# Reading an antibody interface on an endonuclease domain

Target, an endonuclease domain-containing protein from Candidatus Binatus sp.: MPSSESSHETARKLRRQQTAAEQILWRHLRGRRICNAKFRRQFPIGPYFTDFCSIERRVIVELDGSQHADHSGDDEVRTSYLISRGYLVLRFWNDQVLKSADAVLAGIEKVLSLDSSES

Starting antibody Fv: VH: QVQLVQSGGEVKKPGASVKVSCKASGYNIAMYGTSWVRQAPGQGLEWMGWIIGHRSITKYAQKVQGRVSMTIDTHTSTANMELRSLRSDDTAVYYCAKFYPWWDYRDGQSGIDVWGQGTTVTVSS VL: DVVMTQSPLSLPVTLGQPASISCRSSQSLLDSSGYNYLSWFQQRPGQSPRRLIYKASNRDSGVPDRFSGSGSGTDFTLKISRVEAEDVGVYYCMQDLDFPYTFGGGTKVEIK

Here is the predicted structure of the unmutated complex.
């Protein structure tokens, strides 16, 4: 969790990990590769830019850094708003994508399959 | 604190229907799932199904498929379960419970955490 | 369906002594994320169930530290390090990896 790096260097490392995680996940989501769902990157909904959004499936995927001090409060407000707009919101740590993209994709696929089955 | 308060017990005849309500407080019912579990007298716990949040995505156990309906009213913070075509082996205590859906993989939680007090449904002629 | 088998079905214990309850699943509950989707519940006489443990080993808030969960894959254990009078009741394991969610048959703990 904490490292011997300065907080300044830790913030830069987290941003690089976020970019890498987003690139990895996008390679698997683009082109309707998962459950034939169309995803868009950095898609705006109200005051928020969502990391990945499937408008037709009403599913949002958010990737977060592991050391967010205010993630519980800010995330709840953001998630409540996105839910009020009709979306299911999936959240993963960037580290989960970097360590095992397959596990993240399985989670996304599971939610997309629930929506399509309805029973 | 998180709390689920259920409707009162009922006595029904075979062939009738029952509706059990479950009022949630201390959390936003639209952001979580509500699971339904029953317990026949002297028996173990049997999962009946769940409903997720505002989109009303449902899954029902095969044993009750076709006879059960689950709904959420987010404005009243109330989950409802209706079981139709009642039989004597539907006599049980019916529980609602809050559960963590799969969409937040960061928080370490899963499954069922908080249960309602239970609603006794007795089916007899 | 994933079958959950608990043993023993009845567990008489002496106050202050340890107790151990076993739960076995017909399929591994370990998913690709490295977590085991197994919960333990306590049902005291006349009450609704209460969660003790989630994801095999995480103790729920407010649960005394004499309760601990362990195990992985198909074999899981709930331990009570020193049984107290209020620990009387029926204990259930539950898997929440695959539908339908399934419970063990229960283990009745009573003071002898």
């Amino acid at each position: 969790m904490p490292s011997s790096e300065s907080s300044h260097e830790t913030a830069r490392k987290l941003r690089r990990q976020q970019t890498a995680a987003e690139q990895i996940l996008w390679r698997h989501l683009r082109g309707r590769r998962i459950c034939n769902a169309k995803f868009r990157r950095q898609f705006p909904i109200g005051p928020y830019f969502t990391d990945f959004c499937s408008i037709e499936r009403r599913v949002i995927v958010e990737l977060d850094g592991s050391q967010h001090a205010d993630h519980s409060g800010d995330d709840e407000v953001r998630t409540s708003y996105l839910i009020s707009r009709g979306y299911l919101v999936l959240r993963f740590w960037n580290d989960q994508v970097l360590k095992s993209a397959d596990a993240v994709l399985a989670g996304i696929e599971k939610v997309l399959s629930l929506d399509s089955s309805e029973s | 604190q998180v709390q689920l308060v259920q409707s009162g017990g009922e006595v029904k005849k075979p062939g009738a229907s029952v509706k059990v309500s479950c009022k949630a407080s201390g959390y936003n019912i639209a952001m979580y799932g509500t699971s339904w579990v029953r317990q026949a007298p002297g028996q173990g716990l049997e999962w009946m199904g769940w409903i997720i949040g505002h989109r009303s995505i449902t899954k029902y156990a095969q044993k009750v498929q076709g006879r059960v309906s689950m709904t959420i009213d987010t404005h009243t913070s109330t989950a409802n379960m209706e079981l139709r075509s009642l039989r004597s082996d539907d006599t049980a205590v019916y529980y609602c419970a809050k559960f963590y859906p799969w969409w937040d993989y960061r928080d370490g939680q899963s499954g069922i955490d908080v249960w309602g007090q239970g609603t006794t449904v007795t089916v007899s002629s | 369906d994933v079958v959950m088998t608990q043993s023993p079905l009845s567990l008489p214990v002496t106050l202050g002594q340890p107790a151990s309850i076993s739960c076995r699943s017909s399929q591994s509950l370990l998913d690709s994320s490295g977590y085991n989707y197994l919960s333990w519940f306590q049902q005291r006489p006349g009450q609704s169930p209460r969660r003790l443990i989630y994801k095999a080993s995480n103790r729920d808030s407010g649960v005394p530290d004499r309760f601990s969960g362990s195990g992985s894959g198909t074999d899981f254990t709930l331990k009570i390090s020193r049984v107290e009078a209020e620990d009387v009741g029926v204990y259930y394991c539950m898997q929440d990896l695959d539908f339908p969610y399934t419970f063990g048959g229960g283990t009745k703990v009573e003071i002898k």

The site combines a strand spanning Leu88 to Trp93, neighbouring helices carrying Ile83, Gly107, Lys110 and Leu114, and the acidic Asp64, Asp75 and Asp115. Antibody residues are marked VH or VL and numbered sequentially along each chain; unmarked residues belong to the target.

All structures and binding outcomes here are computed, with no affinity measurements behind them. Each candidate makes one substitution in the running best and is compared with it.

## CDR-H3 and CDR-L1 around Arg91 and Phe92

VH Tyr105 rests against Phe92 and Gly107, and its backbone hydrogen-bonds to Arg91 and Gln96. What does VH Tyr105 to Ile do?

Prediction: The candidate is predicted to bind worse and is dropped. Isoleucine contacts only Gln96, and both hydrogen bonds disappear. A branched side chain probably cannot fill the flat ring's place.

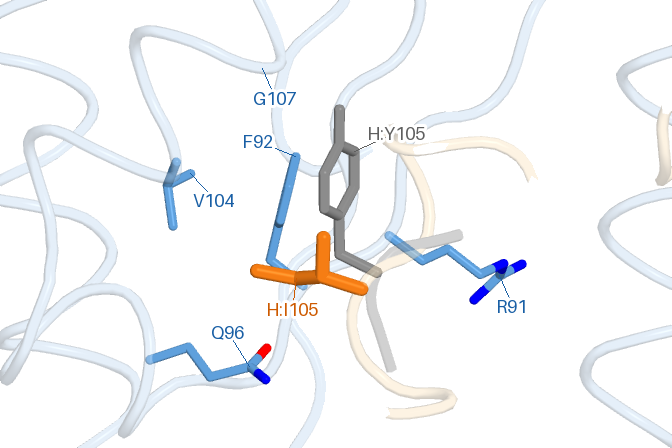
VH Tyr105 to Ile near Arg91, Phe92 and Gln96, with the old side chain gray, the new one orange and target residues blue. The close-ups each come from a single predicted structure, whose polar contacts are dashed; some don't hold up in repeat predictions, and the text doesn't count them.

VL Ser33, in CDR-L1, only grazes Ala103. How does VL Ser33 to Met fare?

Prediction: This candidate is predicted to bind better and becomes the running best. Methionine reaches Phe92, Ala103 and Val104, likely covering a hydrophobic patch that serine leaves open.

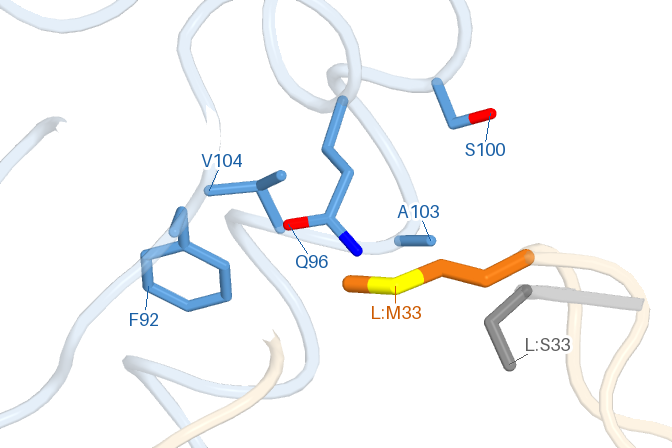
VL Ser33 to Met beside Phe92, Ala103 and Val104.

VH Asp104 lies against Arg91. What follows from reversing its charge with VH Asp104 to Arg?

Prediction: It is predicted to bind about as well, so aspartate stays. Arginine just brushes Glu76 and Arg91. The aspartate has no salt bridge to lose, which may explain the tolerance.

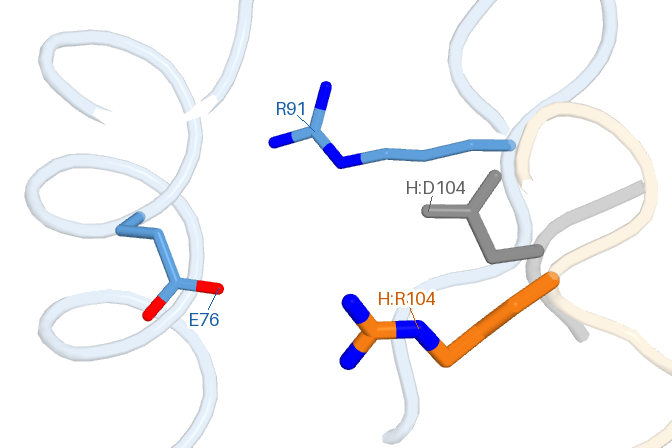
VH Asp104 to Arg near Glu76 and Arg91.

VH Arg106 forms salt bridges with Asp64 and Asp75 and contacts Phe92, Trp93 and the like-charged Arg91. What about VH Arg106 to Met?

Prediction: Methionine is predicted to bind worse and is set aside. It keeps the packing and adds a backbone hydrogen bond with Arg91, but these apparently cannot repay the lost salt bridges.

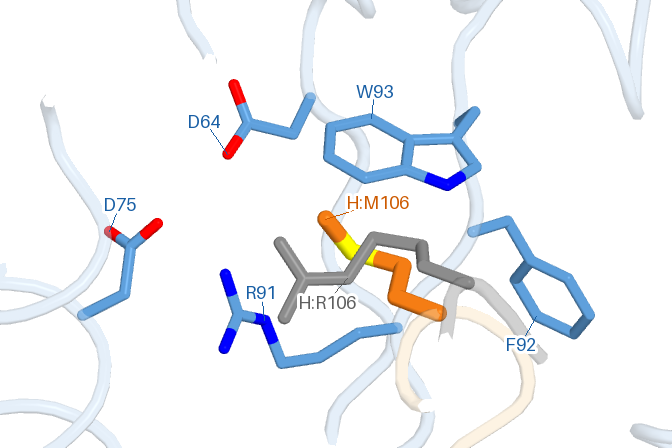
VH Arg106 to Met among Asp64, Asp75, Arg91, Phe92 and Trp93.

## CDR-H2 and CDR-L3

VH Gly53, in CDR-H2, makes no lasting contact with the target. How does VH Gly53 to Pro compare?

Prediction: The design is predicted to bind better, and proline is carried forward. It makes no lasting contact either, but neighbouring VH His54 now lies against Arg58 and Tyr87. Proline restricts the backbone and may hold the loop in a useful shape.

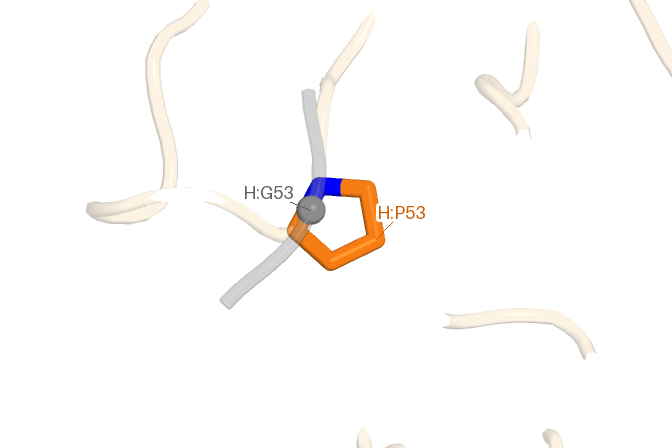
VH Gly53 to Pro, with no target residue near enough to show.

VL Leu97, in CDR-L3, hydrogen-bonds to Lys110 through its backbone. What happens with VL Leu97 to Gln?

Prediction: Leucine stays, because glutamine is predicted to bind worse. The hydrogen bond gives way to a glancing contact, and VL Met33 loses Phe92. The leucine side chain may help position the VL loops.

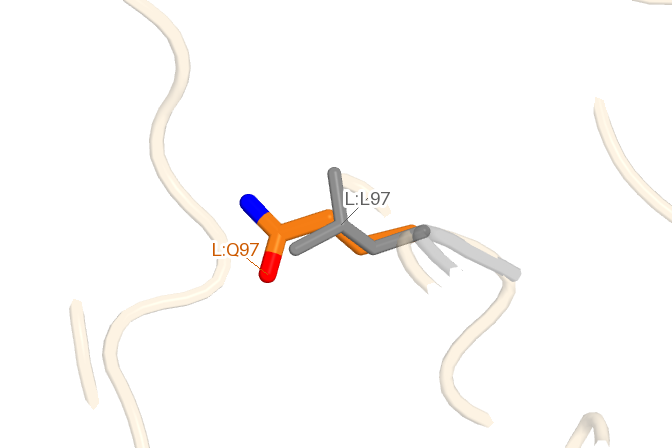
VL Leu97 to Gln, shown without target residues because none is close enough.

## CDR-H3 and CDR-H1

Alongside its salt bridges, VH Arg106 now has a backbone hydrogen bond to Trp93. What does VH Arg106 to Asn do?

Prediction: This candidate is predicted to bind far worse and is discarded. No reliable bound arrangement emerges. Short, neutral asparagine presumably supplies neither the reach nor the charge to pair with the aspartates.

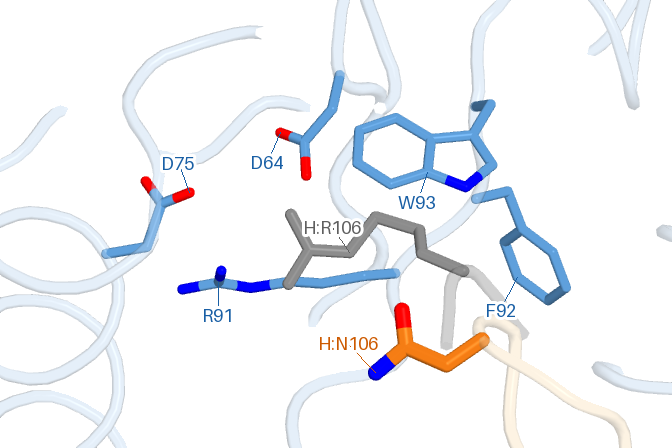
VH Arg106 to Asn with Asp64, Asp75, Arg91 and Trp93.

VH Phe99, at the base of CDR-H3, has no persistent target contact. How does VH Phe99 to Asp fare?

Prediction: Aspartate is predicted to bind better and joins the running best. It too stays clear of the target, while VH Trp103 gains contact with Val111. An effect on loop shape is possible, but the contacts leave the cause unclear.

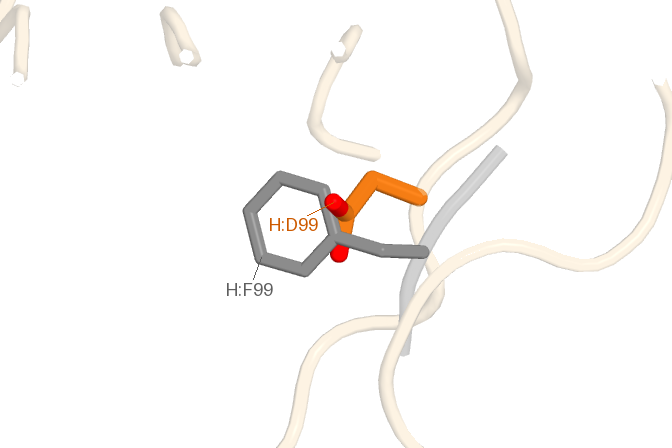
VH Phe99 to Asp, with no target residue within drawing range.

VH Tyr105 still sits against Phe92 and Gly107. What follows from VH Tyr105 to Asp?

Prediction: The candidate is predicted to bind far worse and is not kept. Its placement on the target becomes uncertain. Replacing the ring with a small charged group beside a nonpolar surface is probably costly.

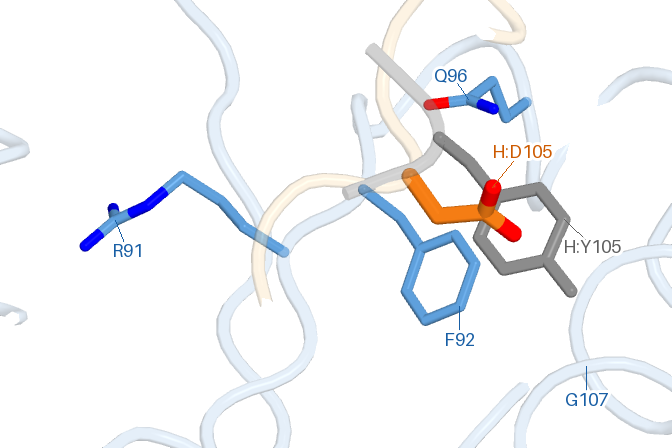
VH Tyr105 to Asp near Arg91, Phe92, Gln96 and Gly107.

VH Ala30, in CDR-H1, lightly touches Ile83. What about VH Ala30 to Leu?

Prediction: Predicted binding is essentially unchanged, and alanine remains. Leucine does settle against Ile83, but VH Met31 already contacts that residue, so more coverage may add little.

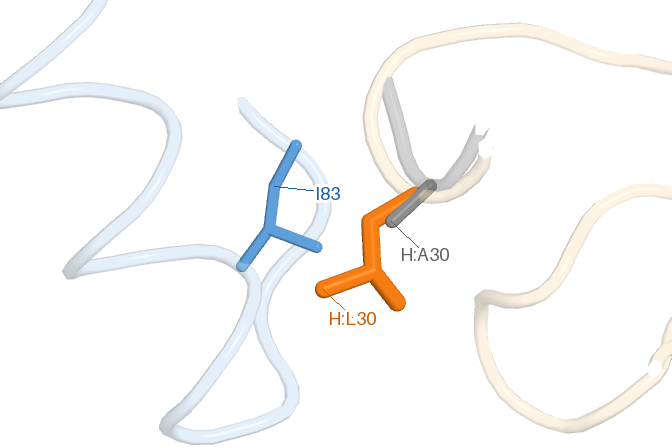
VH Ala30 to Leu beside Ile83.

## The tip of CDR-H3

VH Arg106 pairs with Asp64 and Asp75 while lying along Arg91 to Trp93. How does VH Arg106 to Tyr compare?

Prediction: Tyrosine is predicted to bind far worse, so arginine stays. The new residue keeps the packing and hydrogen-bonds to Asp64, but both salt bridges vanish, as does the backbone bond between VH Trp103 and Arg91. A neutral hydrogen bond seems a poor replacement for charge pairing.

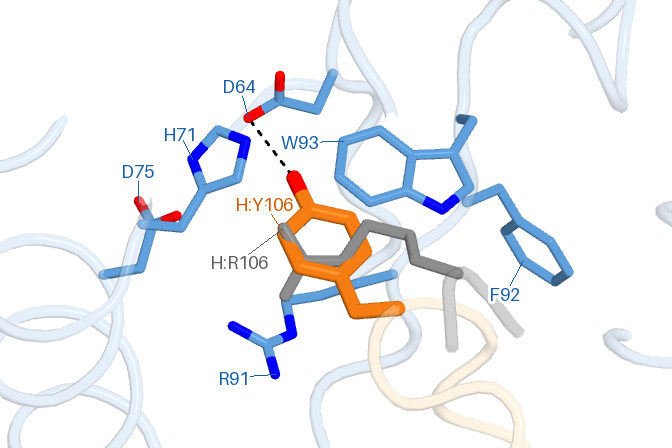
VH Arg106 to Tyr among Asp64, His71, Asp75, Arg91 and Trp93.

VH Tyr105 contacts Phe92 and Gly107, with backbone bonds to Arg91 and Gln96. What does removing its hydroxyl, VH Tyr105 to Phe, do?

Prediction: It is predicted to bind about equally, and tyrosine is retained. Phenylalanine preserves all these contacts, suggesting that the ring matters and the hydroxyl is dispensable.

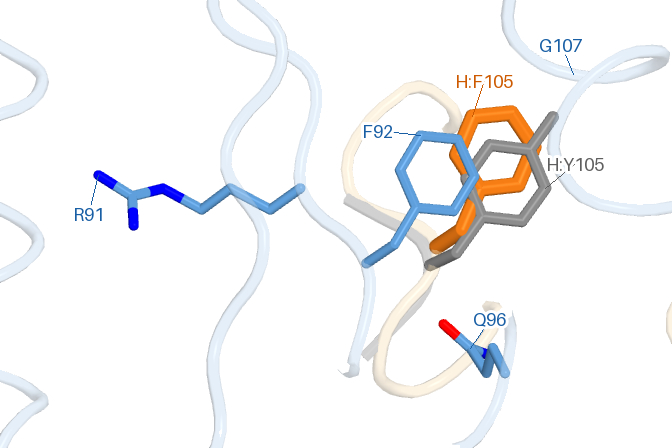
VH Tyr105 to Phe with Arg91, Phe92, Gln96 and Gly107.

From the same contacts, what happens with VH Tyr105 to Lys?

Prediction: This design is predicted to bind worse and is dropped. Lysine keeps both backbone bonds and touches Phe92 but loses Gly107. Its slender chain likely covers less surface than a ring.

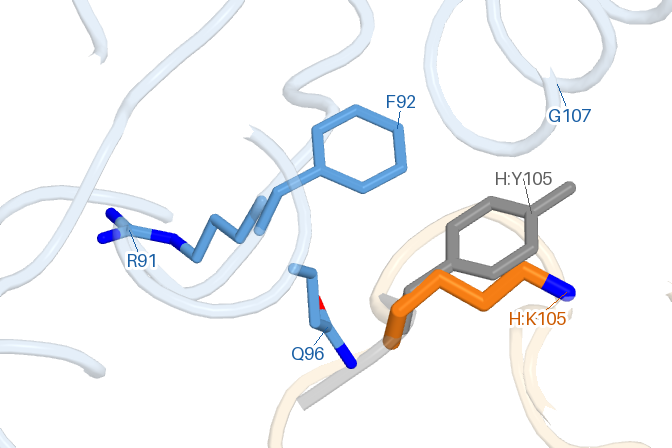
VH Tyr105 to Lys beside Arg91, Phe92, Gln96 and Gly107.

And how does VH Tyr105 to Gln fare at that site?

Prediction: Glutamine is predicted to bind worse, leaving the running best unchanged. It keeps the Arg91 bond and contacts Phe92 and Gln96, but loses Gly107 and the hydrogen bond to Gln96. Only the aromatic residues tried here reach Gly107, whose lack of a side chain may leave room for a ring.

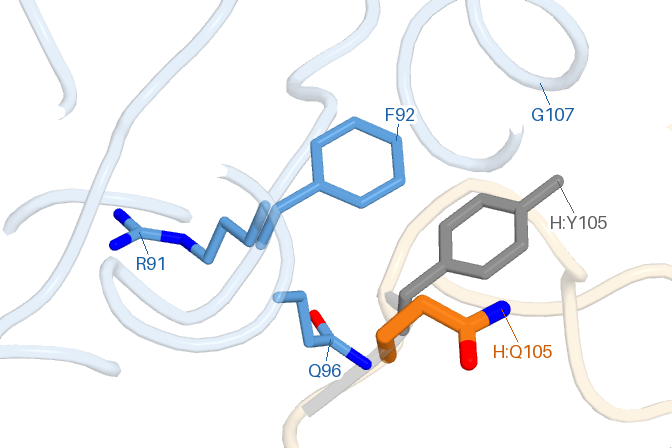
VH Tyr105 to Gln near Arg91, Phe92, Gln96 and Gly107.

## CDR-L1 and CDR-H2

VL Met33 covers Phe92, Ala103 and Val104. What does reverting VL Met33 to Ser do?

Prediction: The reversion is predicted to bind far worse, so methionine stays. Serine merely skims Ala103, supporting the inference that covering this patch matters.

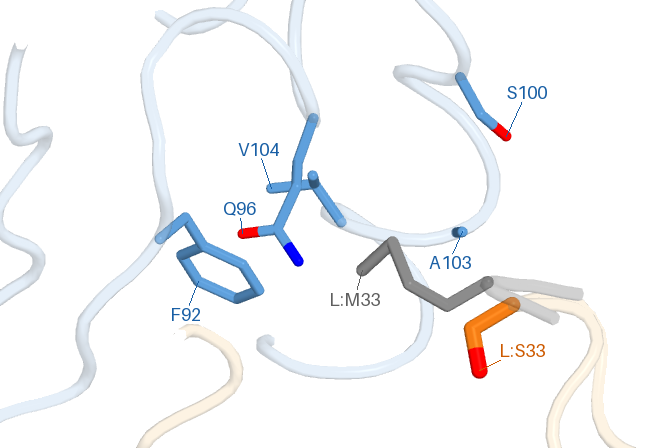
VL Met33 to Ser beside Phe92, Ala103 and Val104.

VH Arg55 forms a salt bridge with Asp115, hydrogen-bonds to the Glu56 backbone and lies against Arg57 and Arg58. What follows from VH Arg55 to Asn?

Prediction: The candidate is predicted to bind about the same, and arginine is kept. Asparagine holds no lasting target contact. Repulsion from the nearby target arginines may offset what the salt bridge offers.

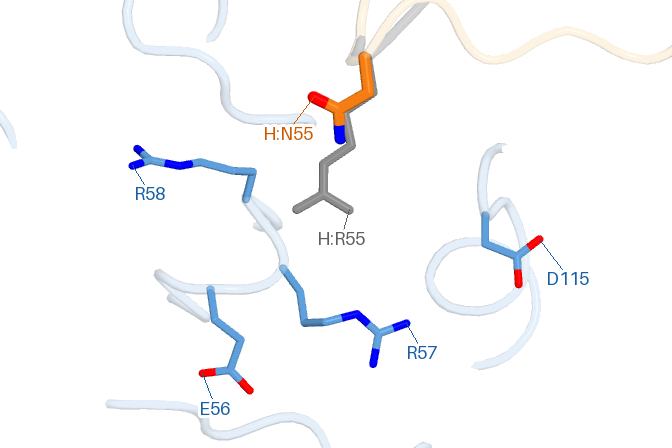
VH Arg55 to Asn near Glu56, Arg57, Arg58 and Asp115.

## The whole interface

The overall best carries VL Ser33 to Met, VH Gly53 to Pro and VH Phe99 to Asp. It is predicted to bind far better than the start, with a confidently modelled interface.

Final sequence: VH: QVQLVQSGGEVKKPGASVKVSCKASGYNIAMYGTSWVRQAPGQGLEWMGWIIPHRSITKYAQKVQGRVSMTIDTHTSTANMELRSLRSDDTAVYYCAKDYPWWDYRDGQSGIDVWGQGTTVTVSS VL: DVVMTQSPLSLPVTLGQPASISCRSSQSLLDSMGYNYLSWFQQRPGQSPRRLIYKASNRDSGVPDRFSGSGSGTDFTLKISRVEAEDVGVYYCMQDLDFPYTFGGGTKVEIK

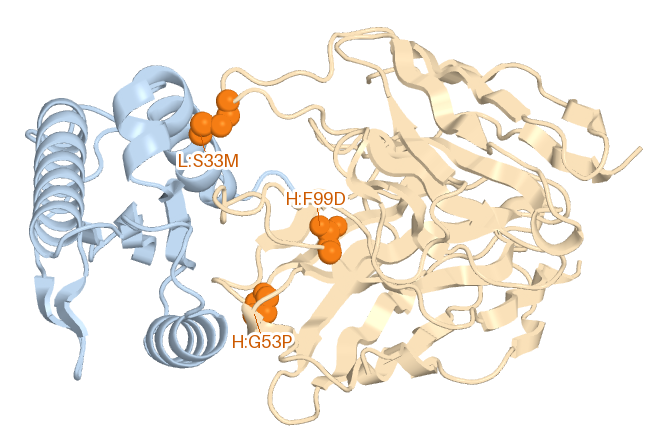
The final complex, with the target pale blue, the antibody pale orange and side chains that differ from the start as orange spheres.

The predictions favor three anchors around Phe92: arginine at VH 106 to pair with Asp64 and Asp75, an aromatic ring at VH 105 against Gly107, and a long hydrophobic side chain such as methionine at VL 33 over Ala103 and Val104. VH Trp102 and VH Trp103 add nonpolar contacts with Leu114, Leu88 and Leu90, though neither is tested by substitution.

Supporting positions favor proline at VH 53, aspartate at VH 99 and leucine at VL 97, while VH 30, VH 55 and VH 104 tolerate the changes tried. The predictions argue against neutral replacements at VH 106, non-aromatic residues at VH 105, especially aspartate, and shrinking VL 33 to serine.